# Shaping a minibinder for a Bacteroides S24/S26 family peptidase

The target is an S24/S26 family peptidase from Bacteroides, possibly just one domain of the protein. The binding site pairs an exposed β-strand with a neighbouring helical segment that carries both hydrophobic and acidic side chains.

Target sequence: MTERVILSNDLLLSEVALMLSEGCTVTLLAKGSSMFPFIIGGCDRVVLQKTDCIQVGDIVLAYLTGRSYVLHRIYRIADDDIILMGDGNVSEIERCRRENICGKVLRIMHSGKHIECSSLKERCKVRIWMALLPFRKYILGVCRYWYK

Starting minibinder, 75 residues: HPPPSVEIVVEEKKVGDSLVVTWNIKSNDKALAKLVAERLVRRHKEFLDKNGIDYEVEEFPYAYRIIYTIPLPPQ

Predicted structure:
Amino acid sequence: MTERVILSNDLLLSEVALMLSEGCTVTLLAKGSSMFPFIIGGCDRVVLQKTDCIQVGDIVLAYLTGRSYVLHRIYRIADDDIILMGDGNVSEIERCRRENICGKVLRIMHSGKHIECSSLKERCKVRIWMALLPFRKYILGVCRYWYK
Amino acid sequence: HPPPSVEIVVEEKKVGDSLVVTWNIKSNDKALAKLVAERLVRRHKEFLDKNGIDYEVEEFPYAYRIIYTIPLPPQ
Repeated sequence: MTERVILSNDLLLSEVALMLSEGCTVTLLAKGSSMFPFIIGGCDRVVLQKTDCIQVGDIVLAYLTGRSYVLHRIYRIADDDIILMGDGNVSEIERCRRENICGKVLRIMHSGKHIECSSLKERCKVRIWMALLPFRKYILGVCRYWYK
Repeated sequence: HPPPSVEIVVEEKKVGDSLVVTWNIKSNDKALAKLVAERLVRRHKEFLDKNGIDYEVEEFPYAYRIIYTIPLPPQ
């Protein structure tokens, strides 16, 4: 069960990466909880597009060399070195190269509501979430309790 | 002119002694939807054959559905 689900998700994301490289806009149903509370797995759809214009705070599809694909937020860019972290993670980070970025999330669709990731409102919420990293363990505990 | 777009939704449901996994692939470009569906089946093919997993492909005007039936271990 767990192995089959993990393998299926990797194949899904590798196909998405290929389609992005071919110039397609891809919409997919998000899975997992690593981007909670910004993306609700099983409920939210995300619209992805390949772009050379990435910045701190963007949610990107990235290939972690020798591992798998992740859909996580950029926390740091130092030239070609990228640090990623899931919004639902307390301390776990990932490192990749700029060339490993397959595309970025432009829009999150939640219950018929469209959230534009480039909007001022959303960017402010992201900035606050990232600034609150030292308290994230506590905040996520409350959010997960309430969201149930 | 809008860029070509594809929507992919993967659903899982336990049905009797099996897990049914459905890949729904929609596109405003039918040739693209077909390409994606065929590529997914090809990439899964070896895994499916090794594990004896049956699959079915359903075609719709602007969509393809790939249905995998995965037997669950007996009790």

All structures and effects on binding described here come from a computational model's assessment of the interface, with nothing measured.

In the starting design, the binder's first strand and the loop before it run alongside the target strand, with backbone hydrogen bonds from binder P4, V6 and I8 to target T25, T27 and L29. The binder's first helix lies against the helical segment, where its R39 and R43 form salt bridges with target E15. This design is the initial running best, and each candidate is built on whichever design holds that place.

## The paired strands and the adjoining helices

The first candidate combines I8S in the first strand with L40I in the first helix, and is predicted to be severely damaging. Serine keeps the backbone hydrogen bonds but loses isoleucine's contact with target L12 and M19, while I40 still meets target E15. Binder P4 and L32 also let go of target C24. Uncovering a hydrophobic patch is a plausible cause, although the β-branched residue in the helix may contribute.

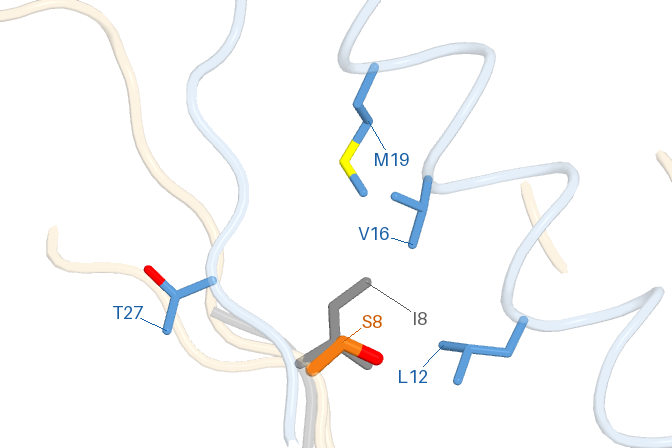
I8S beside target L12, V16, M19 and T27, with the old side chain in gray, the new one in orange and target residues in blue. Dashes in these pictures mark polar contacts in a single prediction; the text follows the consensus of the predictions, so the two can differ.

E12D, further along the first strand, is predicted to be tolerated. The glutamate only grazes target V5 and K31, and the shorter aspartate only grazes target R4, so there seems little to lose. Like any candidate that merely ties, it is not carried forward.

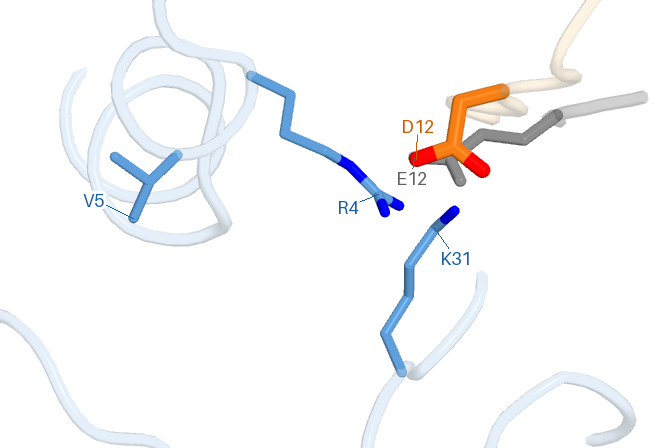
E12D with target R4, V5 and K31.

Pairing I8F with the helix substitution F47I is also predicted to be tolerated. F8 keeps the strand pairing and target L12, trading M19 for target E15, V16 and V26. I47 largely withdraws from target L7. A gain at one position could be masking a loss at the other, or both could be neutral.

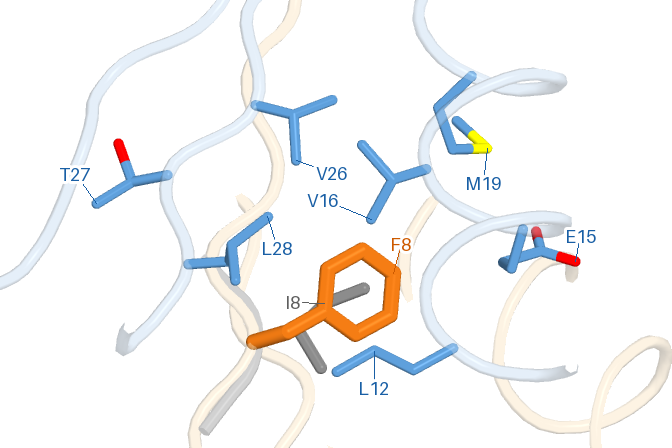
I8F among target L12, E15, V16, M19, V26, T27 and L28.

E7Q in the strand together with R43W in the helix is predicted to be damaging. Q7 still rests against target T27 but loses the salt bridge to target R45. W43 gives up both the hydrogen bond to target S14 and the salt bridge to E15, with little packing in return. Lost charge pairing probably explains the decline, though neither substitution is tested alone.

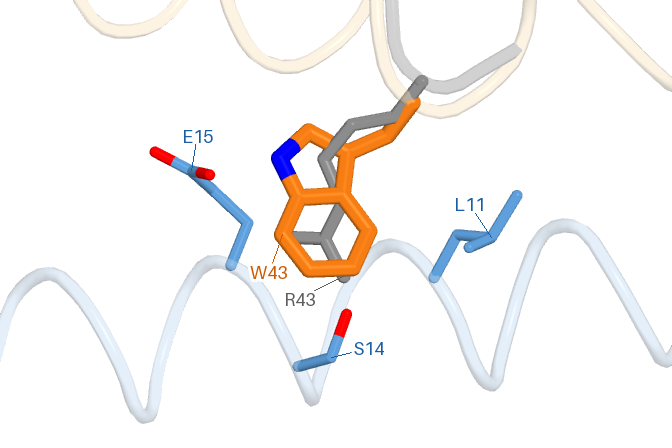
R43W facing target L11, S14 and E15.

I8F returns with H44I in the helix, a combination predicted to be tolerated. The ring reaches target L12, E15, V16, M19 and V26, while binder V6 loses M19 and I44 lacks histidine's contact with target L11. The patch around position 8 appears to have room for a larger hydrophobic residue, but the starting design remains the running best.

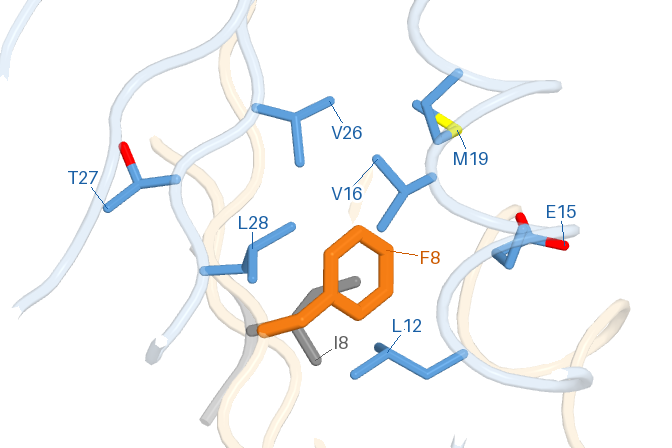
I8F surrounded by target L12, E15, V16, M19, V26, T27 and L28.

H44L on its own is predicted to be advantageous. Leucine sits against target L11 as histidine does, and binder W23 and R43 now join it there. Binder V10 also gains a backbone hydrogen bond to target K31. A nonpolar, helix-friendly side chain that reaches L11 likely suits it better than a polar ring. This candidate becomes the running best, and H44L is carried forward.

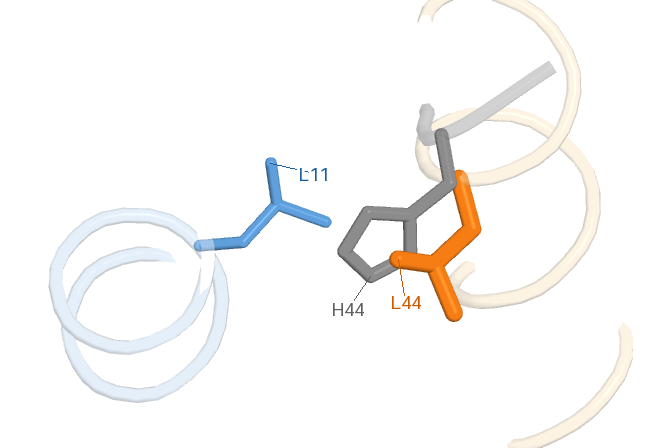
H44L next to target L11.

## The helix face and the flanks of the strand

L40Y, one helical turn away, is predicted to be severely damaging. Where leucine lies against target E15, tyrosine contacts target E22 and C24 and hydrogen bonds to the E22 backbone. The whole binder shifts: its I8 now pairs with target T25, and its P4 and S5 lose their contacts. The large ring apparently does not fit the original arrangement, a reminder that new contacts can accompany a poorer interface.

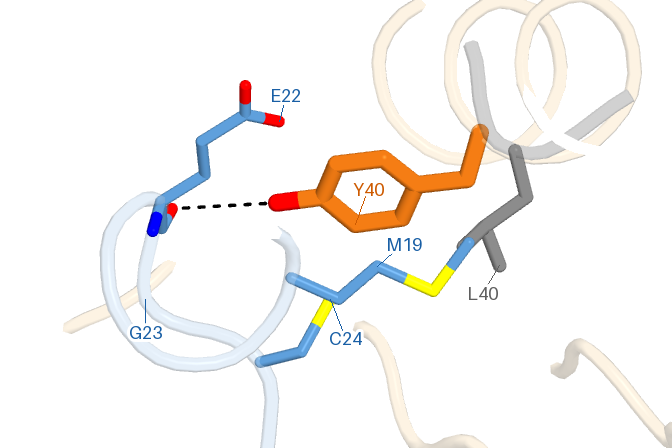
L40Y with target M19, E22, G23 and C24, the old binder laid onto the new pose.

The helix pair V36A and R43K is predicted to be tolerated. Alanine only brushes target E15 and M19, which valine contacts fully. Lysine loses target L11 but preserves the hydrogen bond to S14 and the salt bridge to E15, suggesting that either long, positive side chain can serve here. Neither substitution is kept from this candidate.

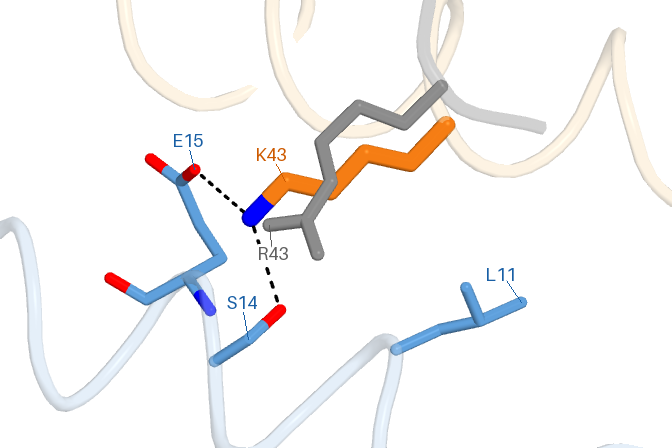
R43K with target L11, S14 and E15.

With L35I as its partner, R43K is again predicted to be tolerated. Helix position 35 has no lasting contact with the target as either residue. This time K43 holds target L11 and the E15 salt bridge but drops S14. The salt bridge is common to both lysine candidates, which points to charge as the useful feature.

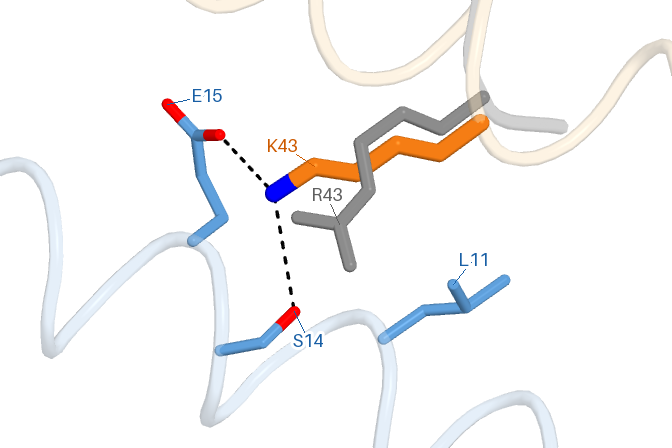
R43K, in the candidate with L35I, beside target L11, S14 and E15.

E11W in the strand plus L44I in the helix is predicted to be tolerated. Tryptophan replaces a glancing contact with target K31 by packing against target L29, while isoleucine mostly slips off target L11. The effects may offset each other, so the tie does not establish that isoleucine matches leucine at position 44.

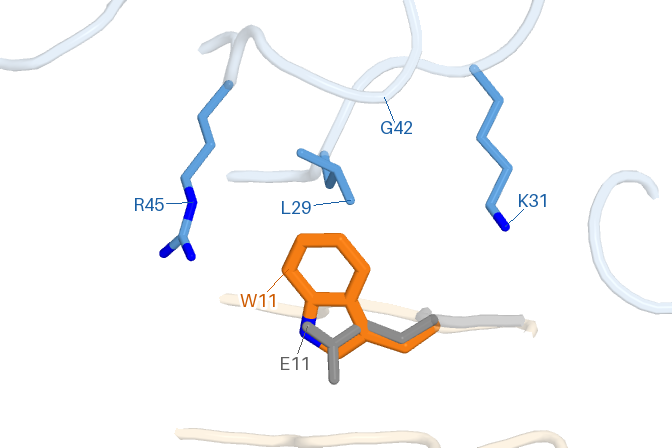
E11W near target L29, K31, G42 and R45.

The strand substitution V9W is likewise predicted to be tolerated. Valine leans on target L29, whereas tryptophan only skims L29 and R45. Side chains alternate sides along a strand, so position 9 presumably faces away from the patch that I8 fills and matters less.

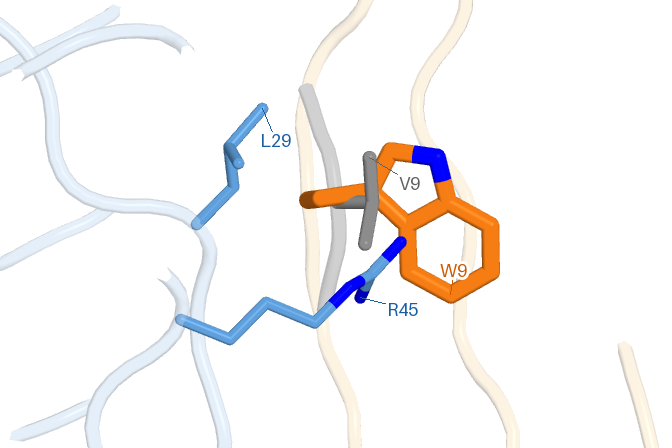
V9W beside target L29 and R45.

For N51D, toward the end of the first helix, the prediction is that it is tolerated. Both residues make only marginal contact with target R4. The added negative charge forms no salt bridge, so simply being near an arginine seems insufficient.

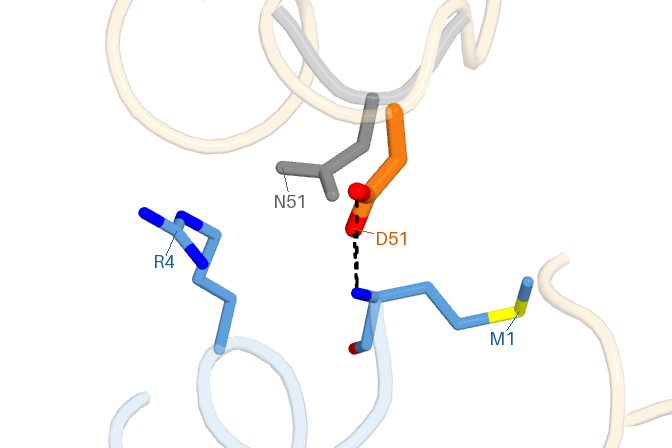
N51D with target M1 and R4.

Combining L40F with the loop substitution I53H is predicted to be severely damaging. F40 leaves target E15 for L11, and binder L44 loses its own contact with L11. H53 adds a hydrogen bond to target R4, where isoleucine has no stable contact. The substitutions are not separated, but the result with L40Y makes aromatic bulk at position 40 the likelier cause.

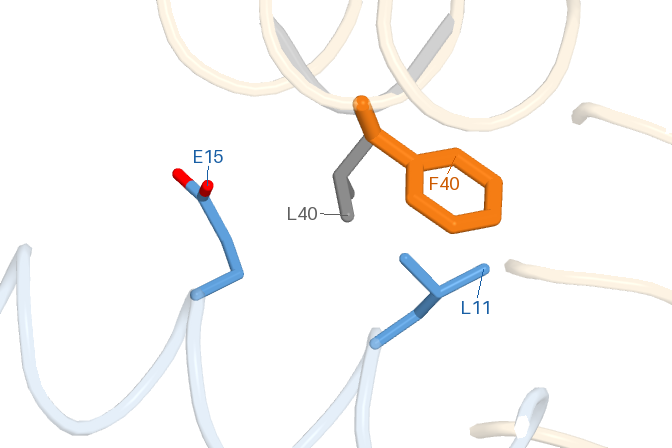
L40F alongside target L11 and E15.

F47Y is predicted to be tolerated. In the running best, phenylalanine contacts target R4 and L7, and tyrosine retains L7 alone. This part of the helix face appears open enough to accept a hydroxyl group without profiting from it.

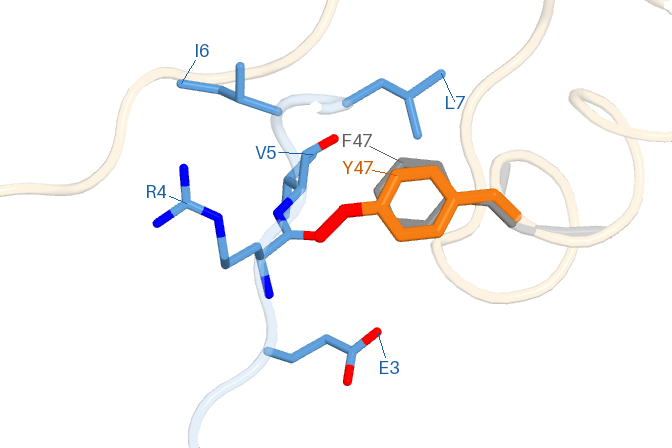
F47Y near target E3, R4, V5, I6 and L7.

## The hydrophobic patch and the surrounding loops

V6M, in the first strand, is predicted to be damaging. Methionine keeps the backbone hydrogen bonds to target T25 and T27 and the contact with M19, and even adds C24. The contacts do not explain the decline. One possibility is that compact, β-branched valine supports the strand better than flexible methionine.

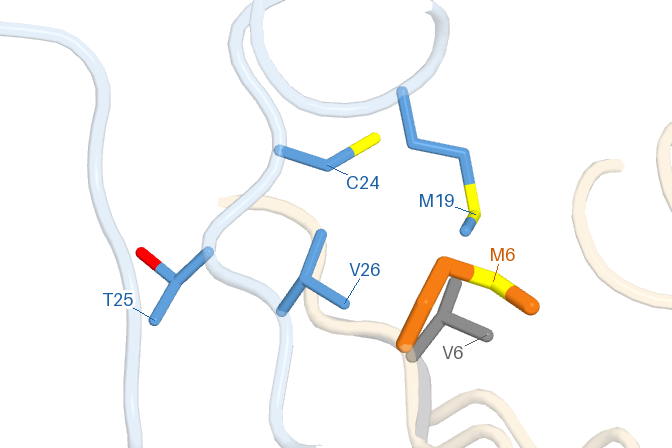
V6M with target M19, C24, T25 and V26.

Near the binder's N-terminus, P3Q is predicted to be tolerated. Glutamine hydrogen bonds to target T25 and Q49, which proline hardly reaches. Such peripheral bonds compete with water and restrain a flexible side chain, which may be why they bring no net benefit.

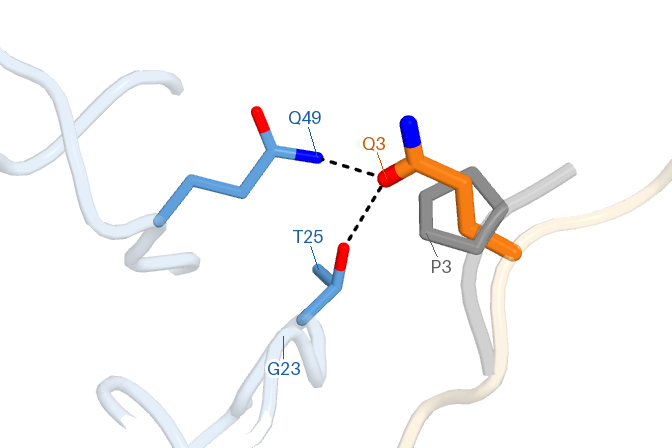
P3Q beside target G23, T25 and Q49.

S5A in the first strand with I70V in the fourth is predicted to be tolerated as well. A5 has only a faint contact with target T25, and V70 loses target R4. Both original contacts look dispensable, and the running best still carries only H44L.

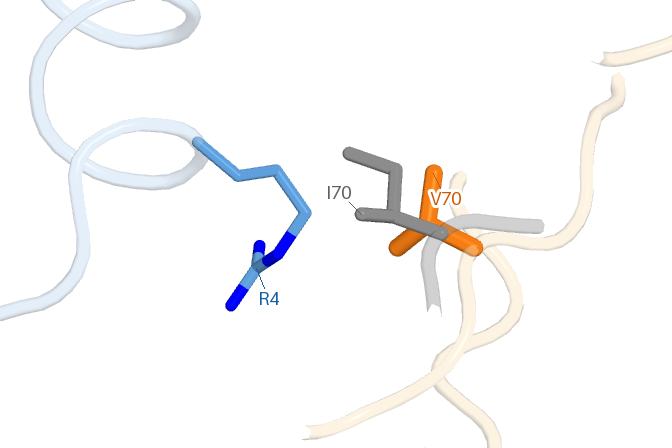
I70V with target R4.

The loop substitution K30S together with V36A is predicted to be strongly advantageous. Position 30 has no lasting target contact before or after, while A36 keeps target M19 and releases E15. Elsewhere, binder I8 gains target L28, binder L40 gains M19 and binder F47 gains S8. In exchange, binder S5, V10 and R43 lose their packing against target T25, L12 and L11, respectively.

A smaller residue at position 36 may let the helix settle differently, but V36A gives only a tie when paired with R43K. Either K30S contributes indirectly or R43K hides a benefit, so the credit belongs to the pair. Both substitutions enter the new running best.

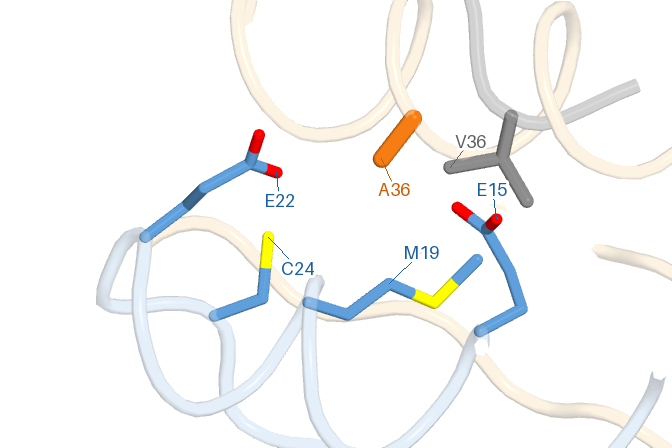
V36A among target E15, M19, E22 and C24.

W23Y, in the binder's second strand, is predicted to be severely damaging. Tryptophan presses against target L12, whereas tyrosine scarcely reaches L12 or S8. Binder I8 loses both target L28 and its backbone hydrogen bonding to L29, and binder L40 loses target M19. The larger indole seems to brace the neighbouring interface, and W23 stays.

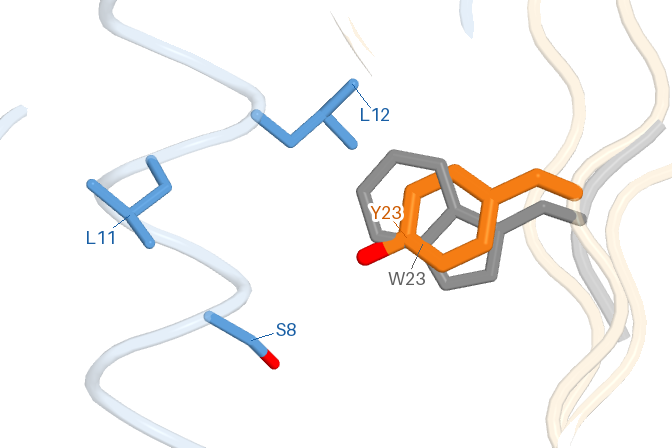
W23Y with target S8, L11 and L12.

## The whole interface

The best design overall carries K30S, V36A and H44L, and its predicted binding is far better than that of the starting design. Its interface is modelled with confidence.

Final sequence: HPPPSVEIVVEEKKVGDSLVVTWNIKSNDSALAKLAAERLVRRLKEFLDKNGIDYEVEEFPYAYRIIYTIPLPPQ

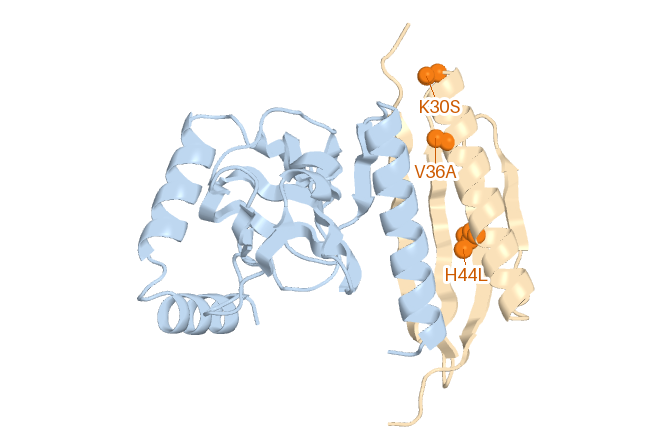
The final complex, with the target in pale blue, the binder in pale orange and the side chains from K30S, V36A and H44L as orange spheres.

The predictions favor a binder that pairs its backbone with target T25, T27 and L29 while covering target L12 and M19 with hydrophobic side chains. On the binder, that means valine rather than methionine at position 6, isoleucine or phenylalanine at 8, and tryptophan at 23. Along the helix, they favor leucine at 40 and 44, and alanine at 36 in combination with serine at loop position 30.

Complementary charges surround this core. Binder E7 meets target R45, binder R39 meets target E15 and E22 (though R39 is never varied), and arginine or lysine at binder position 43 meets E15. Binder positions 3, 5, 9, 11, 12, 35, 47, 51 and 70 accept the substitutions tried without a predicted gain.

The clearest things to avoid are an aromatic ring at position 40 and the smaller tyrosine ring at 23. Evidence from paired substitutions also argues against a small polar residue at 8 and against removing the charges at 7 and 43 together.